The starting design is an antibody Fv modelled against a bacterial HPr family phosphocarrier protein. Every structure and binding outcome here comes from computation, not measurement.

Target: MPVSESVHQSHTRVVEIANEFGLHIRPASVFVKVASEYDSDLIVEKDGNEVAGKSIFGLMSLEAARGSKLHLTARGNDAVDMLERLVSLVECQFQEEA

Starting design: VH: EVQLVESGGGLVQPGGSLRLSCAASGFTFRYNAMSWVRQAPGKGLEWVSVIYNSGITKYADSVKGRFTISRHNSKNTLYLQMNSLRAEDTAVYYCAREADDNNVWGQGTTVTVSS VL: DIVMTQSPSFLSASVGDRVTITCRASQGYDNTLAWYQQKPGKAPKLLIYADDKLRSGVPSRFSGSGSGTEFTLTISSLQPEDFATYYCQQFNGSLIFTFGQGTKLEIK

Co-folded model of the target and the binder:
Amino acid sequence: MPVSESVHQSHTRVVEIANEFGLHIRPASVFVKVASEYDSDLIVEKDGNEVAGKSIFGLMSLEAARGSKLHLTARGNDAVDMLERLVSLVECQFQEEA
Amino acid sequence: EVQLVESGGGLVQPGGSLRLSCAASGFTFRYNAMSWVRQAPGKGLEWVSVIYNSGITKYADSVKGRFTISRHNSKNTLYLQMNSLRAEDTAVYYCAREADDNNVWGQGTTVTVSS
Amino acid sequence: DIVMTQSPSFLSASVGDRVTITCRASQGYDNTLAWYQQKPGKAPKLLIYADDKLRSGVPSRFSGSGSGTEFTLTISSLQPEDFATYYCQQFNGSLIFTFGQGTKLEIK
Repeated sequence: MPVSESVHQSHTRVVEIANEFGLHIRPASVFVKVASEYDSDLIVEKDGNEVAGKSIFGLMSLEAARGSKLHLTARGNDAVDMLERLVSLVECQFQEEA
Repeated sequence: EVQLVESGGGLVQPGGSLRLSCAASGFTFRYNAMSWVRQAPGKGLEWVSVIYNSGITKYADSVKGRFTISRHNSKNTLYLQMNSLRAEDTAVYYCAREADDNNVWGQGTTVTVSS
Repeated sequence: DIVMTQSPSFLSASVGDRVTITCRASQGYDNTLAWYQQKPGKAPKLLIYADDKLRSGVPSRFSGSGSGTEFTLTISSLQPEDFATYYCQQFNGSLIFTFGQGTKLEIK
């Protein structure tokens, strides 16, 4: 199963918050809901502050206003799939409900 | 296994000070917000304070200006400095890791403020 | 400050009953809610998070619903081990947490 390259490699994506009111509880909740469908670990970083990416409390503490850049780092077998899903979610301004 | 162990409780006179500690293990401490929650004898739960990894701290109105939450990430330890203690601060104080689906609490340490 | 008001404060019910506990928030914007169970002498245990998500290992007879200013915890068929005090807890956009005053549930 493991290849000669590490299966523990981390993957990173950078996204920008475009929502008018930033990363409030509703967008954060949608983000966490999507991330929690995957087994991989997720860390979200803004301006040097790293938080658990599957926690609404952590995400809200970043105080990510419109224009904020978030670095999403994931590790695990489904990390790339999770990150692609989350990048899409942020780029669509958390419109998963529709 | 995630564990939180509080210590530092005891008997103190009104106007006194006390420092509580909470030793954390089994998770990456620096990625999680940490809270203190208290429960007076026979009463309900009261959130006291939270510290986020960014250094943001928040306090209940009943303790603002008297209590200070802090953390030492490399020692996996959360602190609560309690000054100007009052009888109504008498309670069991719990340390809590604030996580959505896996919030964890310690067993508490008892603070008694009495003359 | 946010005030969380639970209703009822005290409830007595029989094994097998459907039990409902309500928590009302003084402000409903930008919040999320959790439900806790506490038995005498023990630390609280999380039952429901993110308004309606069941914590792993919690029996499926527990469910949460609601949003905004009104939230409900339901126990569909009360069991003897469910006697406890139940608390709602709100987290809001100001990064603060607030507990309701609690509901004490006794089994007849």

Residues are numbered sequentially along each chain, not by an antibody scheme. Light Phe91, Leu95 and Phe97 cover a hydrophobic patch formed by the target's helical Ile25, Ile56, Phe57 and Met60. Heavy Tyr31 lies against a target strand, making a backbone hydrogen bond with Ala52, while heavy Arg30 forms a salt bridge with target Glu50. Each mutant is built on and compared with the reference, the best design so far.

## Mutant 1: heavy CDR3

Problem: What comes of changing heavy glutamate 98 to glutamine and heavy aspartate 100 to asparagine?

Solution: The pair is predicted to be harmless, and the reference stays. Heavy Gln98 still touches target Phe57, while heavy Asn100 trades a hydrogen bond to target Ser55 for one to the Lys54 backbone. Both negative charges seem dispensable.

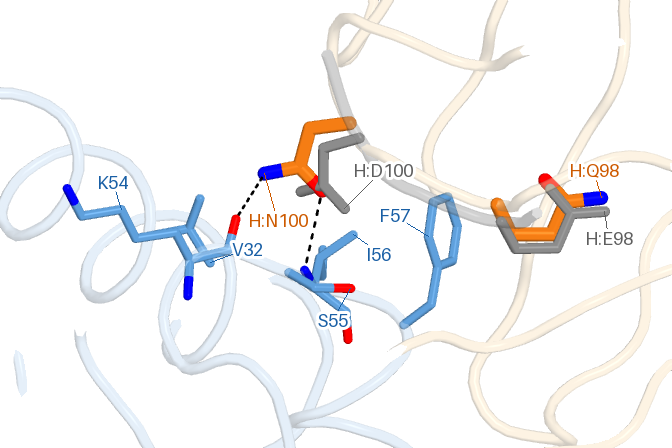
Heavy glutamate 98 to glutamine and aspartate 100 to asparagine near target Lys54, Ser55, Ile56 and Phe57, with old side chains gray, new ones orange and the target blue. The close-ups each come from a single predicted structure, whose polar contacts are dashed; the discussion ignores those that don't recur across predictions.

## Mutant 2: light CDR3

Problem: How do light phenylalanine 91 to methionine and light leucine 95 to phenylalanine fare?

Solution: This mutant is predicted to bind far worse. Light Phe91 spans target Ile25, Ile56, Phe57 and Met60, but methionine reaches only Phe57. Light Phe95 keeps leucine's contacts and adds target Phe57, so losing the broad ring at 91 is the likelier cause.

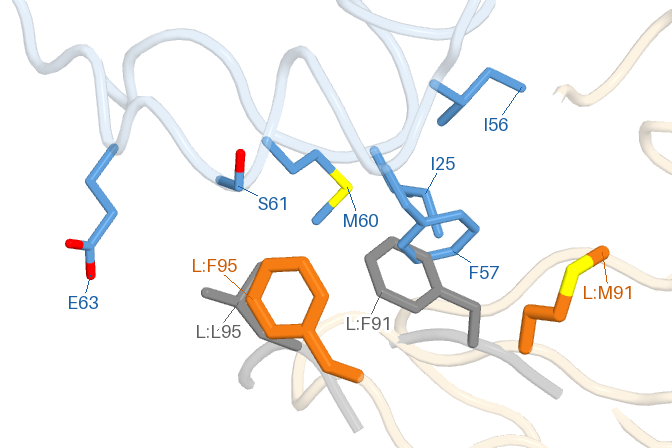
Light phenylalanine 91 to methionine and leucine 95 to phenylalanine, with target Ile25, Phe57 and Met60.

## Mutant 3: light CDR1

Problem: What about light tyrosine 29 to asparagine with light aspartate 30 to tryptophan?

Solution: A much weaker binder is expected. Light Asp30 hydrogen-bonds to target His24 and the Ile25 backbone; tryptophan rests against Ile25 and Arg26 without either bond. Light residue 29 also loses its faint touch on target His24. Bulk apparently cannot replace these polar contacts.

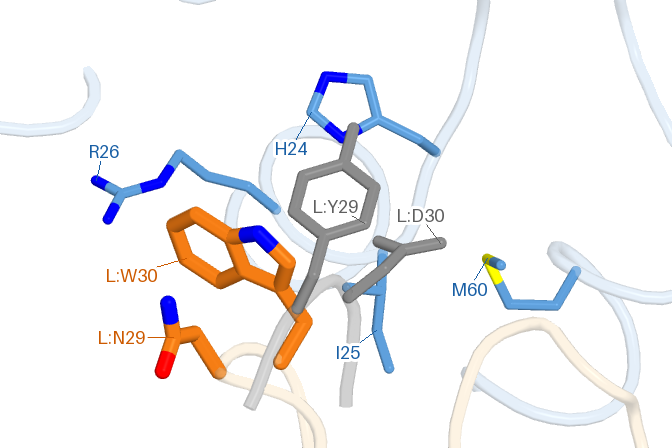
Light tyrosine 29 to asparagine and aspartate 30 to tryptophan, with target His24, Ile25 and Arg26.

## Mutant 4: light CDR3

Problem: What follows from light phenylalanine 91 to isoleucine and light leucine 95 to glycine?

Solution: By the model, binding is far less likely, and no reliable pose emerges. Both edits shrink side chains that meet target Met60 and its neighbors, probably leaving the hydrophobic patch poorly covered.

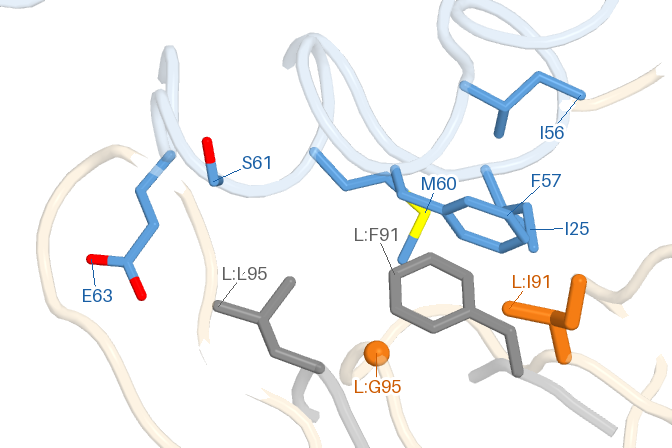
Light phenylalanine 91 to isoleucine and leucine 95 to glycine, with target Phe57, Met60 and Ser61.

## Mutant 5: heavy CDR2 and light CDR3

Problem: How does heavy serine 54 to glycine combine with light phenylalanine 91 to aspartate?

Solution: The combination is predicted to be very harmful, and its placement is uncertain. Heavy Ser54 has only target Asn49 to lose, whereas light Asp91 would put a charge against the hydrophobic patch, plausibly the greater cost.

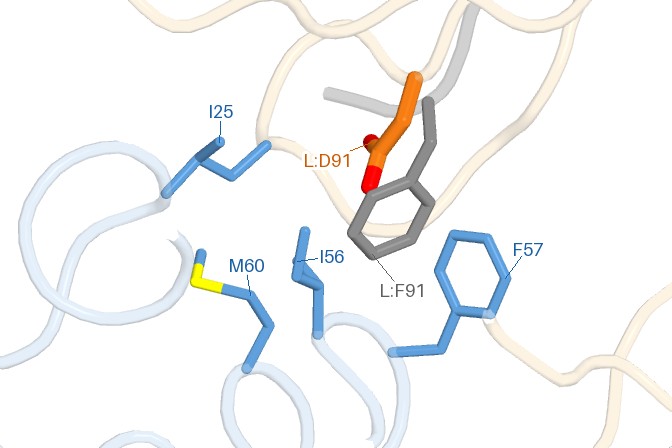
Light phenylalanine 91 to aspartate, overlaid on the reference pose, with target Ile25, Ile56, Phe57 and Met60.

## Mutant 6: heavy CDR2 and light CDR3

Problem: What happens with heavy asparagine 53 to threonine and light leucine 95 to phenylalanine?

Solution: The mutant is predicted to bind better and becomes the reference. Heavy residue 53 exchanges a hydrogen bond to the target Glu50 backbone for contact with Val51, which suits threonine's methyl group. Light Phe95 sits on target Met60, and heavy Asp100 gains target Val32 and Phe57. Hydrophobic fit may improve, though neither edit can take sole credit.

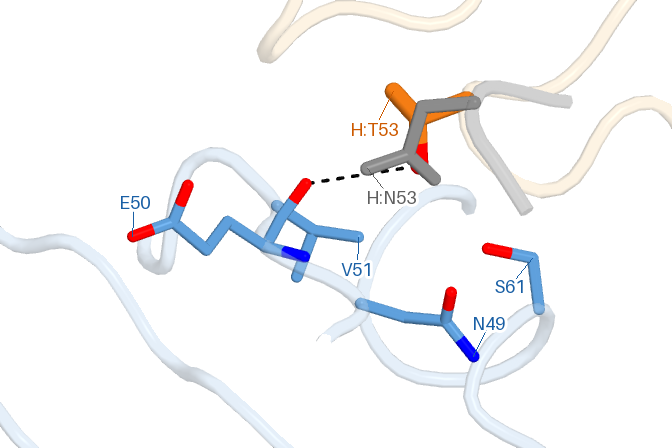
Heavy asparagine 53 to threonine, with target Glu50 and Val51.

## Mutant 7: heavy CDR2 and light CDR3

Problem: What is the effect of heavy isoleucine 56 to arginine plus light phenylalanine 97 to serine?

Solution: The model makes this mutant far less likely to bind. Heavy Arg56 turns a marginal contact with target Glu63 into a salt bridge, but light Ser97 gives up target Phe57. The lost aromatic contact probably outweighs the new charge pair.

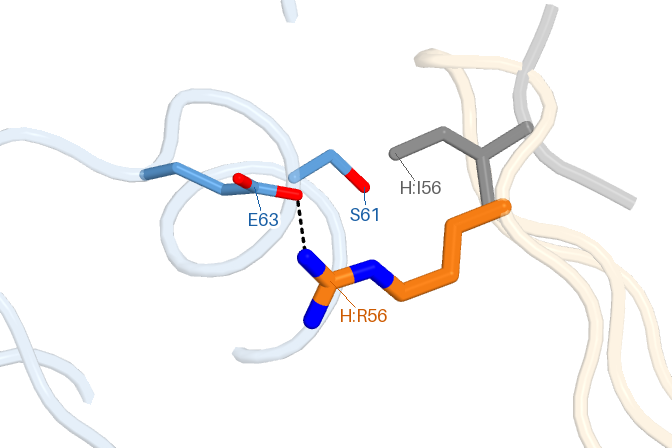
Heavy isoleucine 56 to arginine, with target Ser61 and Glu63.

## Mutant 8: heavy CDR1 and CDR3

Problem: Where do heavy asparagine 32 to tyrosine and heavy aspartate 100 to asparagine lead?

Solution: This is expected to be a stronger binder, and both edits enter the reference. Heavy Tyr32 settles against target Ala52, which asparagine only grazes. Heavy Asn100 keeps target Val32, Ile56 and Phe57, along with the Ile56 backbone hydrogen bond. The added ring, the removal of charge beside hydrophobic residues, or both could account for the gain.

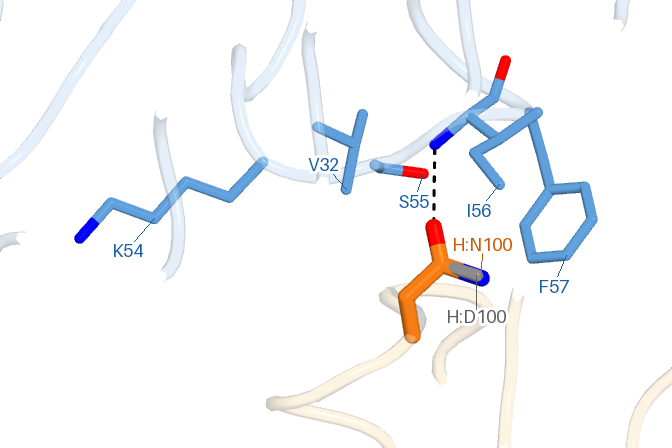
Heavy aspartate 100 to asparagine, with target Val32, Ile56 and Phe57.

## Mutant 9: heavy CDR1 and CDR2

Problem: What do heavy tyrosine 31 to phenylalanine and heavy serine 54 to arginine do?

Solution: Predicted binding is about the same, so neither is kept. Heavy Phe31 preserves tyrosine's strand contacts and adds target Val51, suggesting the hydroxyl is optional. Heavy Arg54 gains a salt bridge to target Glu63 and a hydrogen bond to the Ser61 backbone, without net benefit.

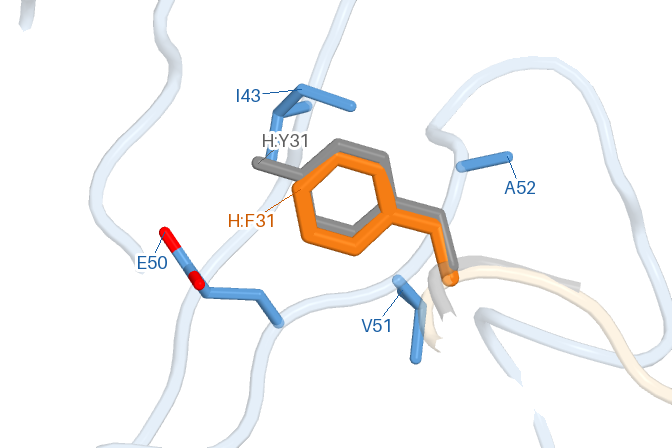
Heavy tyrosine 31 to phenylalanine, with target Ile43, Glu50, Val51 and Ala52.

## Mutant 10: light CDR3

Problem: How about light phenylalanine 91 to lysine and light asparagine 92 to leucine?

Solution: Predicted binding is far worse, with no trustworthy pose. Light Asn92 merely brushes target Ile25, so the likelier cause is a charged lysine replacing the ring that covers target Ile25, Phe57 and Met60.

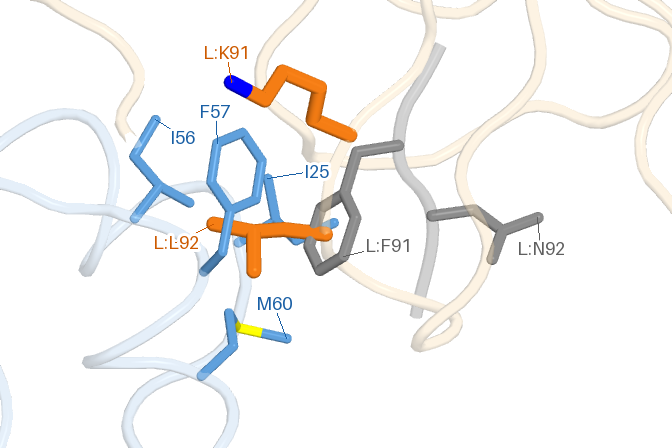
Light phenylalanine 91 to lysine and asparagine 92 to leucine, overlaid on the reference pose, with target Ile25, Phe57 and Met60.

## Mutant 11: CDR2 of both chains

Problem: What results from heavy tyrosine 52 to leucine and light lysine 53 to threonine?

Solution: A weaker binder is expected. Heavy Leu52 still meets target Phe57 and Ser61, though without an aromatic face, and heavy Asn100 loses target Phe57. The shorter light Thr53 hardly reaches target Lys33, which lysine rests against. Either edit may loosen the fit.

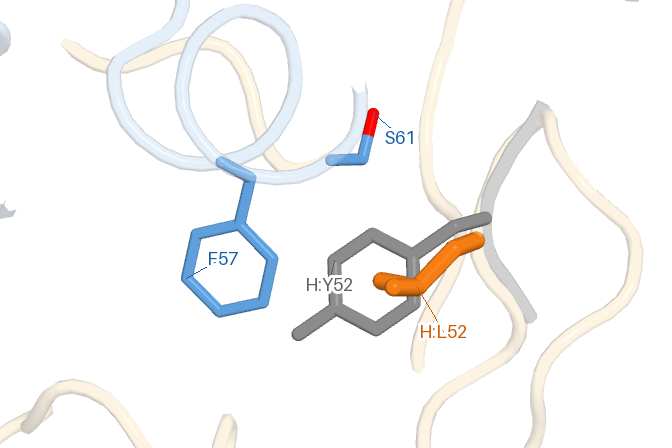
Heavy tyrosine 52 to leucine, with target Phe57 and Ser61.

## Mutant 12: light framework and CDR3

Problem: How do light tyrosine 49 to valine and light glycine 93 to tryptophan turn out?

Solution: They are predicted to be very harmful together. Light residue 49 loses faint contacts with target Val32 and Ser36, and light Trp93, like glycine, scarcely meets target Ile25. These small changes do not explain the drop; altered loop shape is one possibility.

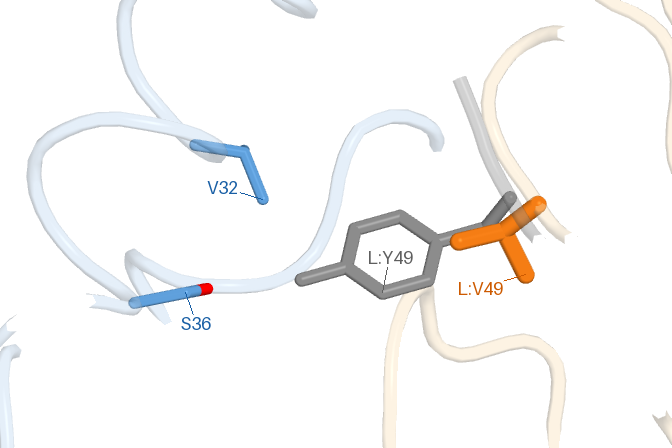
Light tyrosine 49 to valine, with target Val32 and Ser36.

## Mutant 13: heavy CDR1 and light framework

Problem: What comes of heavy tyrosine 32 to lysine with light tyrosine 49 to aspartate?

Solution: Binding becomes much less likely by the model, which finds no dependable pose. Charges replace rings beside target Ala52 and Val32, and these nonpolar neighbors probably offer little compensation.

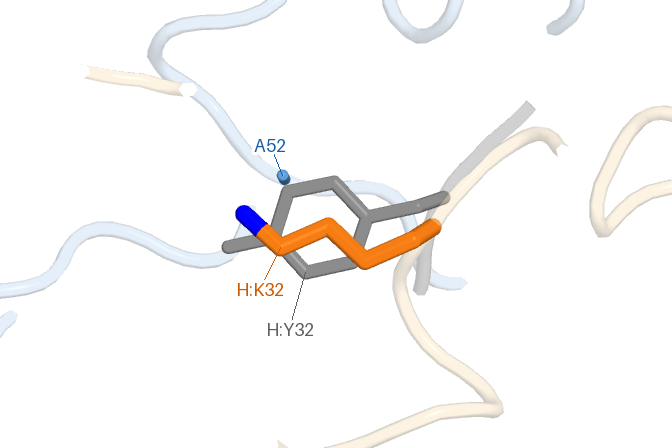
Heavy tyrosine 32 to lysine, with target Ala52.

## Mutant 14: heavy CDR2 and CDR3

Problem: What if heavy tyrosine 52 to leucine accompanies heavy alanine 99 to lysine?

Solution: The mutant is predicted to bind much worse. Heavy Leu52 keeps target Phe57 but loses Ser61, and heavy Asn100 loses target Val32 and Phe57. Heavy Lys99 only skims target Lys54 and Ser55; its length and its charge near another lysine may disturb the loop.

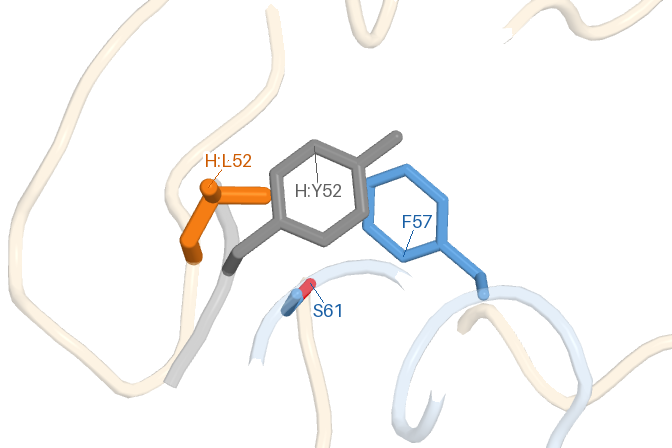
Heavy tyrosine 52 to leucine, with target Phe57 and Ser61.

## Mutant 15: light CDR1 and CDR3

Problem: What about light asparagine 31 to lysine and light phenylalanine 95 to tryptophan?

Solution: The edits are predicted to be harmless but no improvement, so the reference stands. Light residue 31 remains marginal to target Ile25. Light Trp95 keeps target Met60 and Ser61 and extends to Glu63, suggesting room for a larger ring.

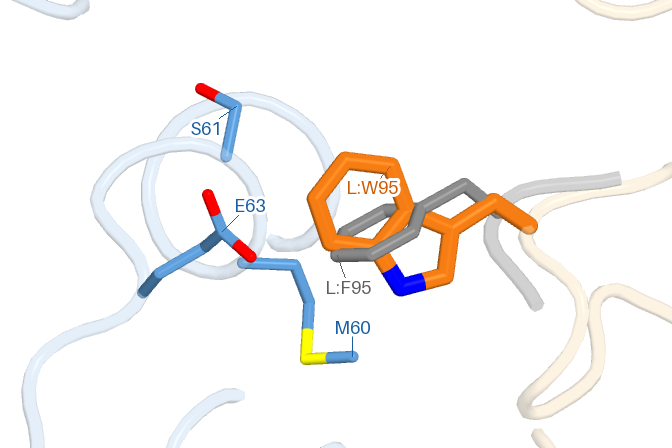
Light phenylalanine 95 to tryptophan, with target Met60, Ser61 and Glu63.

## Mutant 16: CDR3 of both chains

Problem: How do heavy asparagine 102 to leucine and light phenylalanine 97 to serine fare?

Solution: A far weaker binder is expected. Light Ser97 again loses target Phe57, heavy residue 102 loses its slight contact with target Lys54, and heavy Asn100 lets go of target Val32 and Ile56. The missing ring, shared with mutant 7, is the likeliest cause.

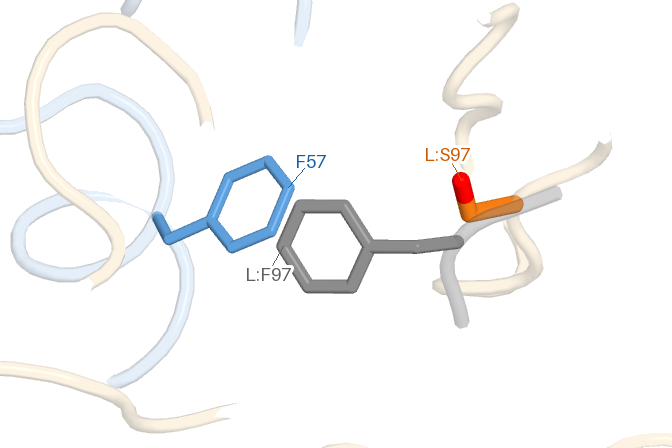
Light phenylalanine 97 to serine, with target Phe57.

## What the target wants

The best design is mutant 8, which is predicted to bind far better than the start. It carries heavy asparagine 32 to tyrosine, heavy asparagine 53 to threonine, heavy aspartate 100 to asparagine and light leucine 95 to phenylalanine.

Final design: VH: EVQLVESGGGLVQPGGSLRLSCAASGFTFRYYAMSWVRQAPGKGLEWVSVIYTSGITKYADSVKGRFTISRHNSKNTLYLQMNSLRAEDTAVYYCAREANDNNVWGQGTTVTVSS VL: DIVMTQSPSFLSASVGDRVTITCRASQGYDNTLAWYQQKPGKAPKLLIYADDKLRSGVPSRFSGSGSGTEFTLTISSLQPEDFATYYCQQFNGSFIFTFGQGTKLEIK

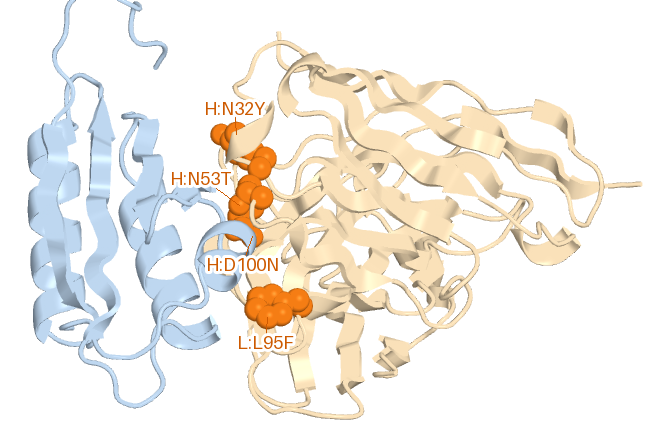
The final complex, with the target pale blue, the binder pale orange and side chains that differ from the start as orange spheres.

The predictions favor aromatic cover over target Ile25, Phe57 and Met60: phenylalanine at light 91 and 97, phenylalanine or tryptophan at light 95, and tyrosine at heavy 52. Along the target strand, they favor rings at heavy 31 and 32 and threonine at heavy 53.

Polar contacts complete the modelled interface. Light Asp30 and heavy Asn100 hydrogen-bond to the target backbone, while heavy Arg30 and light Asp52 form salt bridges with target Glu50 and Lys33, respectively.

Because edits come in pairs, individual effects remain inferences. Still, the predictions argue against shrinking or charging the rings on the hydrophobic patch, putting bulk at light 30, replacing light Tyr49, or relying on a salt bridge to target Glu63 to make up for lost aromatic contact.